Engineer: The target is the bacterial ribonuclease VapC: MSWLLDTNVLSEPHQRTPNRKVMDWLDAQPEAEMFVCAITLGELQSGAARLPEGPKRRRLLNWLNNDLRQRFAGRILPVDERVSLAWGNLLAANWRQPLPTVDSLIAATALAHGLTLATRNTQDMARTGASLFNPWEE

The starting nanobody, numbered sequentially like the target, is: EVQLVESGGGLVQPGGSLRLSCTASGMTLYIISMGWYRQAPGNQRELAATIENFRNTNYADSVKGRFTISRDKNTVYLQMNSLKPEDTAVYYCHLSRLGGGLDEVDYWGQGTQVTVSS

Structure prediction before any mutation:
Amino acid sequence: MSWLLDTNVLSEPHQRTPNRKVMDWLDAQPEAEMFVCAITLGELQSGAARLPEGPKRRRLLNWLNNDLRQRFAGRILPVDERVSLAWGNLLAANWRQPLPTVDSLIAATALAHGLTLATRNTQDMARTGASLFNPWEE
Amino acid sequence: EVQLVESGGGLVQPGGSLRLSCTASGMTLYIISMGWYRQAPGNQRELAATIENFRNTNYADSVKGRFTISRDKNTVYLQMNSLKPEDTAVYYCHLSRLGGGLDEVDYWGQGTQVTVSS
Repeated sequence: MSWLLDTNVLSEPHQRTPNRKVMDWLDAQPEAEMFVCAITLGELQSGAARLPEGPKRRRLLNWLNNDLRQRFAGRILPVDERVSLAWGNLLAANWRQPLPTVDSLIAATALAHGLTLATRNTQDMARTGASLFNPWEE
Repeated sequence: EVQLVESGGGLVQPGGSLRLSCTASGMTLYIISMGWYRQAPGNQRELAATIENFRNTNYADSVKGRFTISRDKNTVYLQMNSLKPEDTAVYYCHLSRLGGGLDEVDYWGQGTQVTVSS
């Protein structure tokens, strides 16, 4: 099964007290089956850039820009024409109650590529029609 | 959890070469650095070589120019040339990863024996 990893899943191992179910799930998945949306890199960069200057900020940025991007080369999915059209359909289907923009772009990426979205945020994603998996609840 | 498996140790004559390898398994998406430490009988464990970001290398002065560290994904290699009797030690694979609270978490292999003698 191929996964699109949401920001909260990717960030869990460096939370103060990481959830064991999520850690075990990440550990069990073949790396080749894991994909990341380009938007998620932006969210990770934003979170790192908001940290005070210091060793923790440097470690997170170093991991994000050197290790993560190299390991996921070829599996970082852009918001391209294909994703953008899927996103437009999501906006139209939810025009009366708009989806949060970033979440809808990530869901559109999952839909366009036939991936299951691994996320803690299944309630906000439910209206998207994406296949969802919450590793906190398995 | 990360597990480290070393191989490539053994007995070699002075001037000889060995290539050590160490493969990490488990939670490997968050690696910061990999490397090799060594411990001779009666001595403390000391750095031999480390590599950060697949390319930023650091060597102990005693091995500089003779040892070369490299990394490919989850595997780190130590090419040891021009081996001397003082290189005799147990060589431990070391891995540091980004852990909880953005702290570093260290992992160690079981060690592989390198013996340089006539």

Analyst: Every structure and binding outcome here is a prediction, with no measurement behind it.

Engineer: The first step is Leu102Glu+Asp103Met, in the binder's CDR3. Leu102 lies against target His14, Lys56 and Leu60, and Asp103 forms a salt bridge with that lysine.

Analyst: Predicted affinity is far lower, and no reliable binding mode emerges. Putting a charge in a partly hydrophobic site and removing the salt bridge could each contribute.

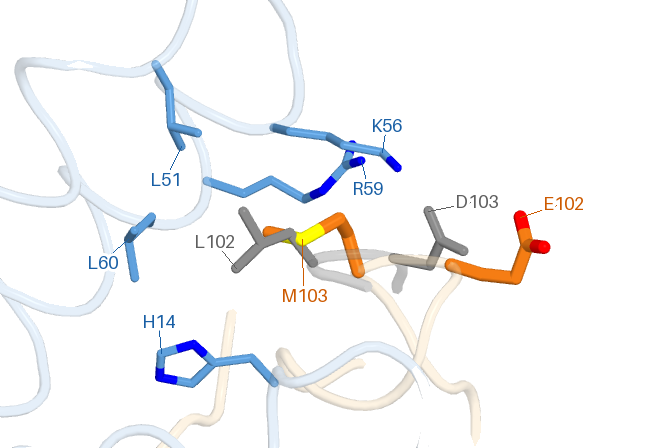
Leu102Glu+Asp103Met overlaid on the earlier pose near target His14, Lys56 and Leu60, with old side chains gray, new ones orange and target residues blue. Only one of the repeated predictions is pictured each time, with dashes for its possible hydrogen bonds; only those that persist from model to model count as bonds in the text.

Engineer: What about Asn53Leu+Leu102Arg? Asn53, in CDR2, hydrogen-bonds to target Asn62 and rests on Asn66, while Leu102 has the same partners.

Analyst: It ranks far lower, again without a dependable pose. Leucine cannot make that side-chain hydrogen bond, and arginine may be repelled by target Lys56 and Arg59. The starting design remains the incumbent.

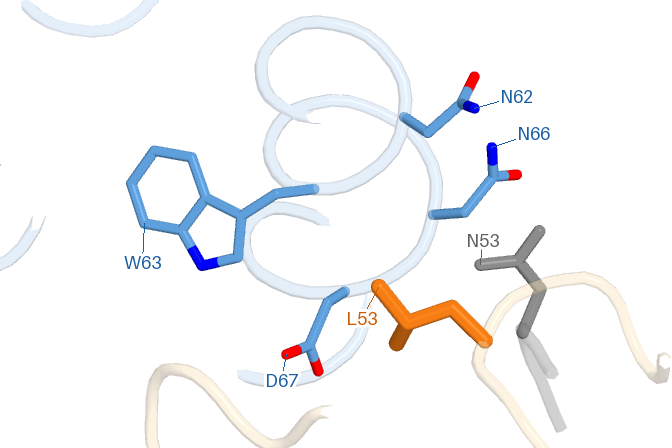
Asn53Leu beside target Asn62, Trp63, Asn66 and Asp67.

Engineer: Next is Phe54Tyr+Gly101Asp+Glu104Val. Phe54 touches target Gln70, Gly101 bonds through its backbone to target His14, Gln15 and Lys56, and Glu104 leans on target Arg59.

Analyst: This is predicted to be beneficial and becomes the incumbent. Asp101 keeps the backbone bonds and adds salt bridges to target Arg16 and Lys56. Tyr54 also reaches target Asp67, and Val104 still meets Arg59. An acid plausibly suits this basic patch, though no replacement is tested alone.

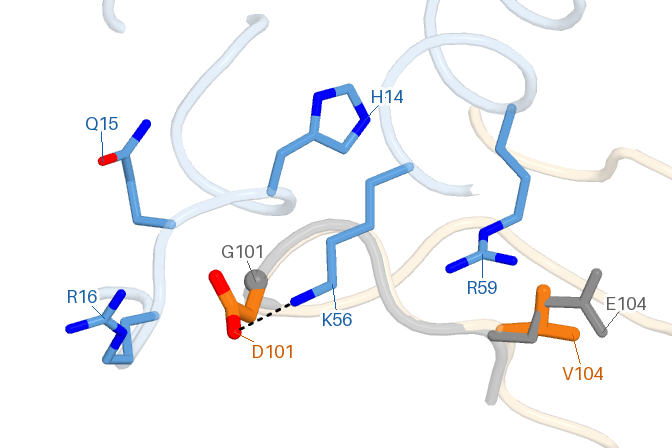
Gly101Asp+Glu104Val with target His14, Gln15, Arg16, Lys56 and Arg59.

Engineer: And Met27Phe+Ile32Lys, in CDR1? Met27 sits against target Met23, Leu26 and Asp27, with a backbone bond to the last. Ile32 touches target Trp63.

Analyst: It is inferior by the score. Phe27 gains target Pro13 but loses Asp27, and Lys32 finds no stable partner. Binder Leu98 also parts from target Leu60, and binder Asp101 from Arg16. A rigid ring or the lost hydrophobic contact may unsettle both loops.

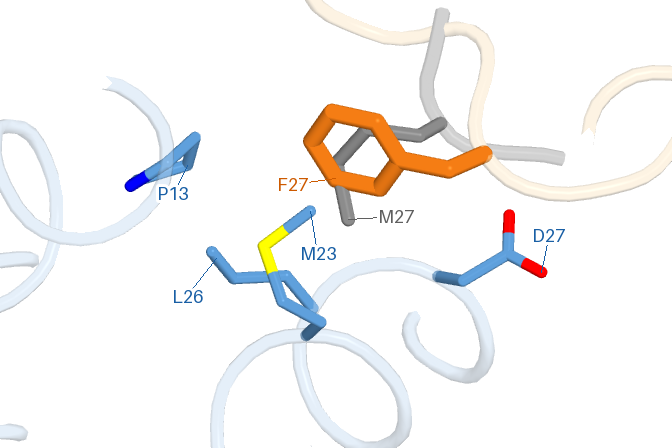
Met27Phe among target Pro13, Met23, Leu26 and Asp27.

Engineer: Consider Leu29Gly+Leu98Ile. Leu29 nestles against target Glu31, Met34 and Phe72, its backbone bonded to Trp63. Leu98 contacts target His14, Arg59, Leu60 and Trp63.

Analyst: The pair is predicted to be strongly deleterious, and the complex cannot be placed with confidence. Glycine removes a hydrophobic side chain, while isoleucine branches nearer the backbone and may fit poorly.

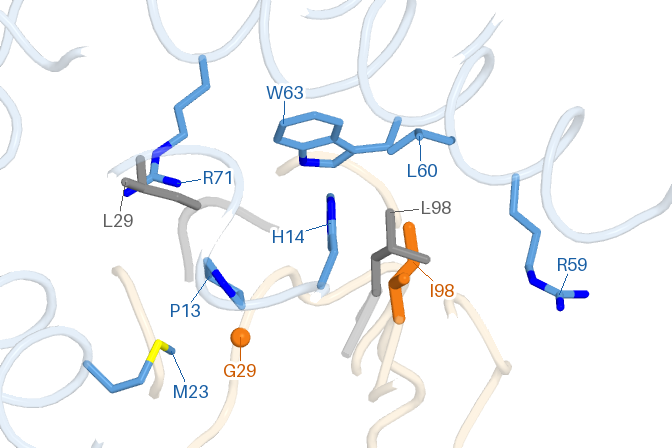
Leu98Ile+Leu29Gly with target Pro13, His14, Leu60, Trp63 and neighbors.

Engineer: How does Asn53Ser+Tyr54Phe fare? Asn53 still engages target Asn62 and Asn66, and Tyr54 lies on target Asp67 and Gln70.

Analyst: It ranks higher, so both are carried forward. Ser53 stays on target Asn66 and hydrogen-bonds to Asp67, while Phe54 covers target Gln70 and Arg71. This comes despite binder Glu52 losing its bond to target Asn62, and binder Arg71 its salt bridge to Asp67. A short hydroxyl side chain may fit this polar helix face better.

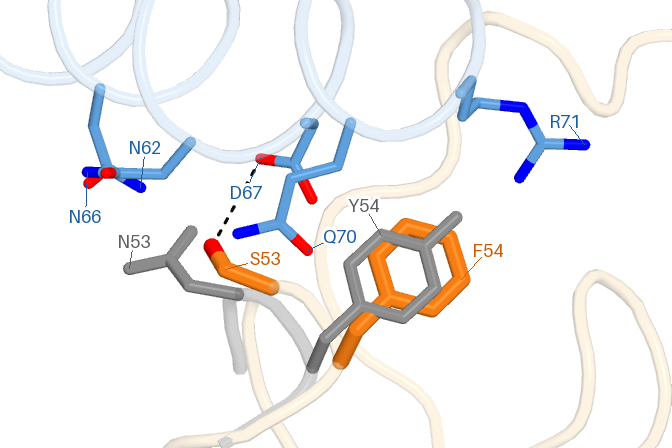
Tyr54Phe+Asn53Ser facing target Asn62, Asn66, Asp67, Gln70 and Arg71.

Engineer: Now Ser33Ala+Thr57Lys, in CDR1 and CDR2. Neither original residue has a consistent contact with the target.

Analyst: Predicted affinity is higher, making this the incumbent. The new residues have no lasting target contacts either, although binder Thr28 gains a hydrogen bond to target Glu31. The effect may be indirect, since their own contacts do not explain it.

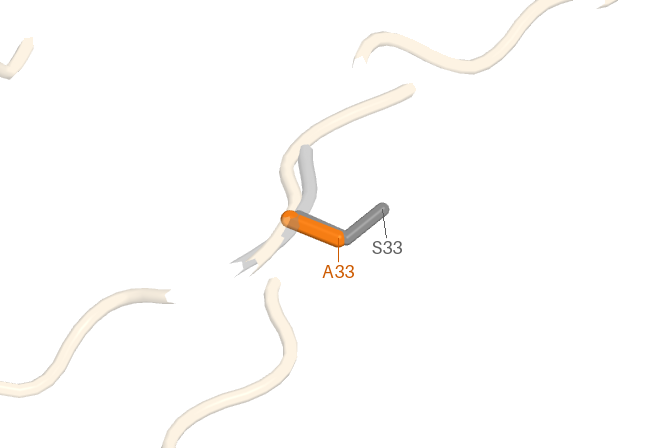
Ser33Ala, with no target residue near enough to draw.

Engineer: What of Ser53Thr+Leu102Trp? Ser53 now bonds to target Asn62 and Asp67 and touches Asn66. Leu102 meets target His14, Lys56 and Leu60, with a backbone bond to Arg59.

Analyst: It is markedly inferior by the score. Thr53 keeps target Asp67 but loses Asn62, and Trp102 adds target Leu51. Binder Asp101 regains a salt bridge to target Arg16 but loses its backbone bond to Gln15, and binder Phe54 leaves target Arg71. Extra bulk may shift the loops at either site.

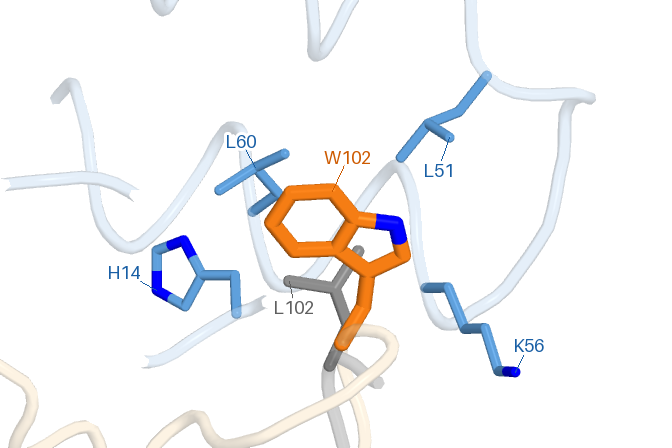
Leu102Trp among target His14, Leu51, Lys56 and Leu60.

Engineer: Take Gly100Phe+Asp103Arg. Gly100 makes a backbone bond to target Pro13, and Asp103 now only grazes target Lys56 and Arg59.

Analyst: This is predicted to be neutral, so the incumbent stays. Phe100 keeps the bond and reaches target Pro18, while Arg103 hardly meets the target. Binder Asp101 picks up target Arg16 but drops its backbone bond to Lys56. Binder Ser53 loses target Asn62, and Val104 loses target Arg59. Gains and losses may cancel.

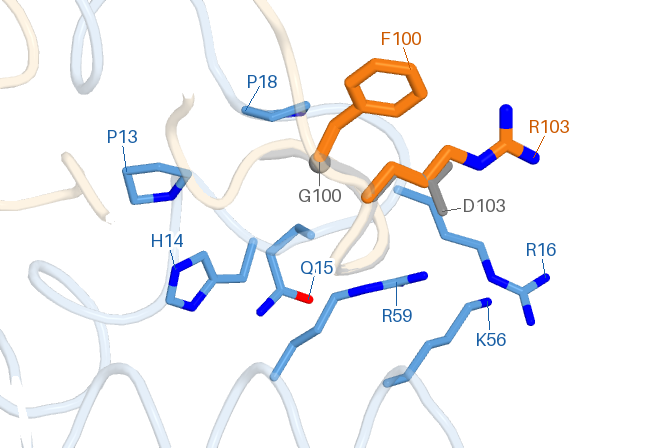
Gly100Phe+Asp103Arg near target Pro13, Pro18, Lys56 and Arg59.

Engineer: And Ser53Ala+Gly99Asn? Ser53 has its hydrogen bonds to target Asn62 and Asp67, and Gly99 just brushes target Pro13 and His14.

Analyst: It ranks much lower. Ala53 retains only target Asn66, and Asn99 remains marginal. Binder Thr28 trades target Glu31 for target Arg71, binder Met27 leaves target Pro13, and binder Arg71 pairs with target Asp67 again. The missing hydroxyl is a likely cause, but the loop may also need glycine's flexibility at 99.

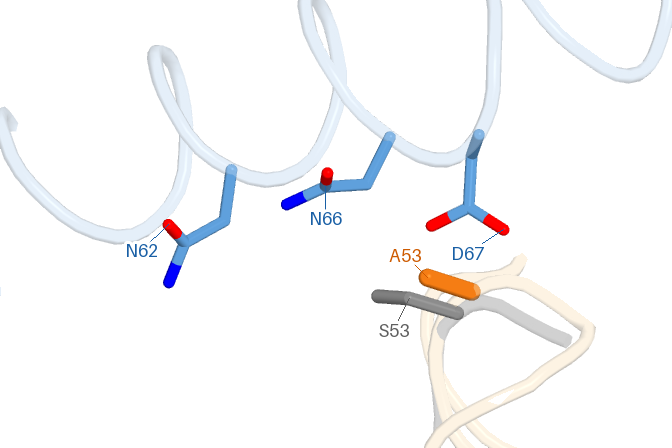
Ser53Ala beside target Asn62, Asn66 and Asp67.

Engineer: Next comes Ile31Lys+Phe54His. Ile31 lightly touches target Trp63, Asp67 and Arg71, while Phe54 lies on target Gln70 and Arg71.

Analyst: Predicted affinity is much lower. Lys31 makes a backbone bond to target Asp67 but brings positive charge near target Arg71, and His54 moves to target Asn66. Binder Ile32 loses target Trp63, Thr28 loses target Glu31, and Met27 swaps target Pro13 for Leu26. Repulsion and lost ring packing are both plausible causes.

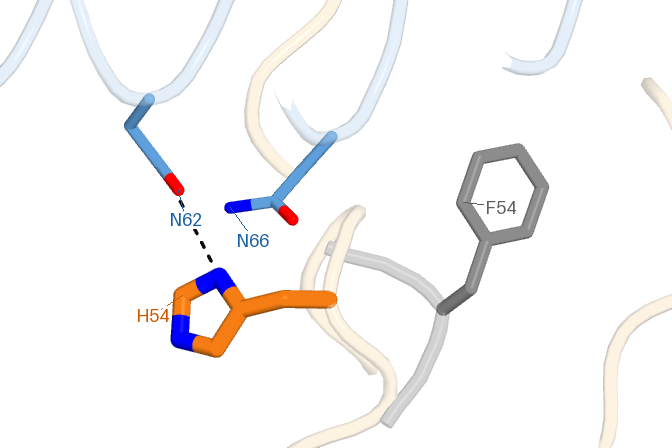
Phe54His near target Asn62 and Asn66, with the earlier binder overlaid on the new pose.

Engineer: What happens with Asp101Gly+Asp103Ile? Asp101 has a salt bridge to target Lys56 and backbone bonds to His14, Gln15 and Lys56. Asp103 only skims target Lys56 and Arg59.

Analyst: This is predicted to be strongly deleterious. Gly101 preserves the backbone bonds but not the salt bridge, and Ile103 scarcely reaches target Arg59. Losing both acids probably leaves target Lys56 without a countercharge, which even the starting design supplies through Asp103.

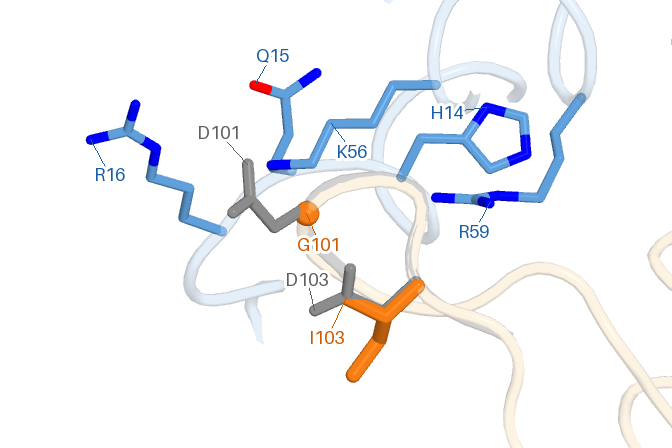
Asp101Gly+Asp103Ile with target His14, Gln15, Arg16, Lys56 and Arg59.

Engineer: Then Ile31His+Asp103Trp. Ile31 is at the fringe of target Trp63, Asp67 and Arg71, and Asp103 at that of target Lys56 and Arg59.

Analyst: It ranks about level, and the incumbent is kept. His31 stays peripheral and Trp103 rests on target Lys56. Binder Ile32 gains target Asp67, while Val104 loses target Arg59. Position 103 seems tolerant as long as Asp101 supplies the charge.

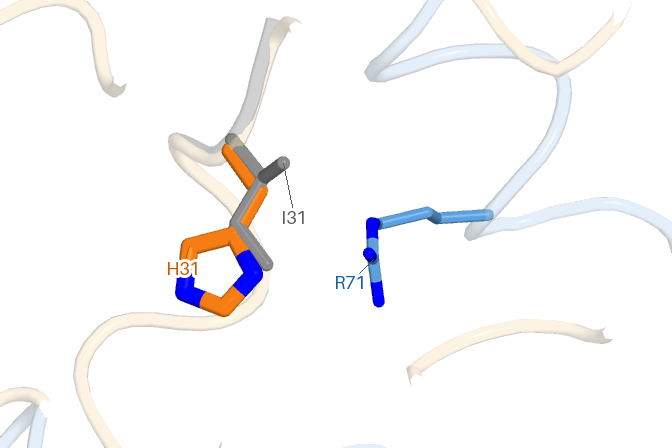
Ile31His beside target Arg71.

Engineer: How about Leu29Thr+Phe54Trp+Asp103Arg? Leu29 sits against target Glu31, Met34 and Phe72, Phe54 against target Gln70 and Arg71, and Asp103 makes only glancing contact.

Analyst: It is far inferior by the score, with no trustworthy pose. Arg103 appears in an earlier neutral step, so suspicion falls on the other two. Threonine may be too short and polar at 29, or tryptophan too large at 54.

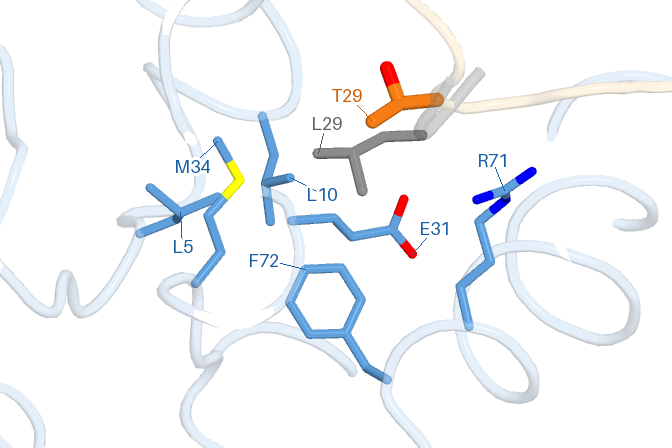
Leu29Thr overlaid on the earlier pose, near target Glu31, Met34 and Phe72.

Engineer: And Phe54Gly+Leu98Ala+Leu102Ile? Phe54 covers target Gln70 and Arg71. Both leucines touch target His14 and Leu60, with Leu98 also on Trp63 and Leu102 on Lys56.

Analyst: Predicted affinity is far lower, and the binding mode is unresolved. Two replacements strip away hydrophobic surface and the third reshapes it, so their shares cannot be separated.

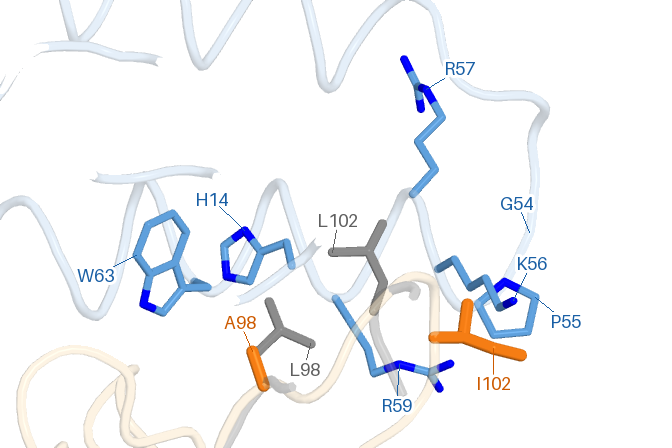
Leu102Ile+Leu98Ala overlaid on the earlier pose, near target His14, Lys56, Arg59 and Trp63.

Engineer: Which design is best overall?

Analyst: The incumbent from the seventh step, carrying Ser33Ala+Asn53Ser+Thr57Lys+Gly101Asp+Glu104Val, with position 54 back at phenylalanine. It ranks far above the start, and its modelled interface is confident.

Its sequence is: EVQLVESGGGLVQPGGSLRLSCTASGMTLYIIAMGWYRQAPGNQRELAATIESFRNKNYADSVKGRFTISRDKNTVYLQMNSLKPEDTAVYYCHLSRLGGDLDVVDYWGQGTQVTVSS

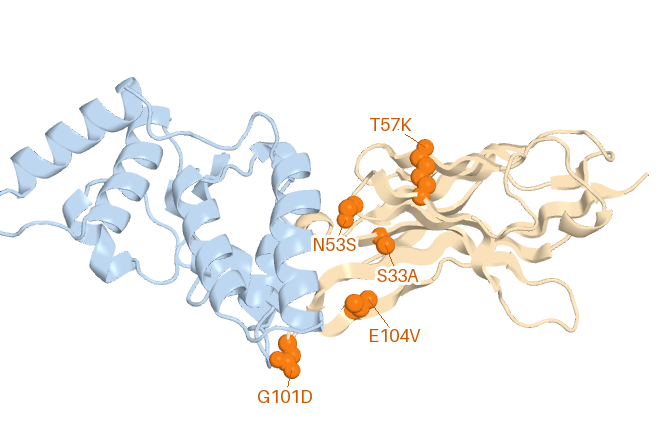
The whole final complex, with the target pale blue, the binder pale orange and side chains that differ from the start as orange spheres.

Engineer: So what does this target want from a binder?

Analyst: The predictions favor hydrophobic packing flanked by well-placed polar groups, though the replacements come in combinations and individual roles are inferred. In CDR1, that means Met27 against target Met23, Leu29 against Met34 and Phe72, and Ile32 against Trp63. Binder Tyr30, never varied, lies on target Pro13, His14 and Trp63.

In CDR2, they favor a small hydroxyl at 53 for target Asn62 and Asp67, and phenylalanine at 54 over target Gln70 and Arg71. In CDR3, they favor leucines at 98 and 102 around target His14 and Leu60, backbone bonds from 100 and 101 to target Pro13 through Gln15, and an acid at 101 for target Lys56. Binder positions 100 and 103 appear more forgiving.

They argue against shrinking or reshaping the three leucines, putting charge or extra bulk at 102, placing lysine at 31 or 32, removing the hydroxyl at 53, and leaving target Lys56 without an acidic partner.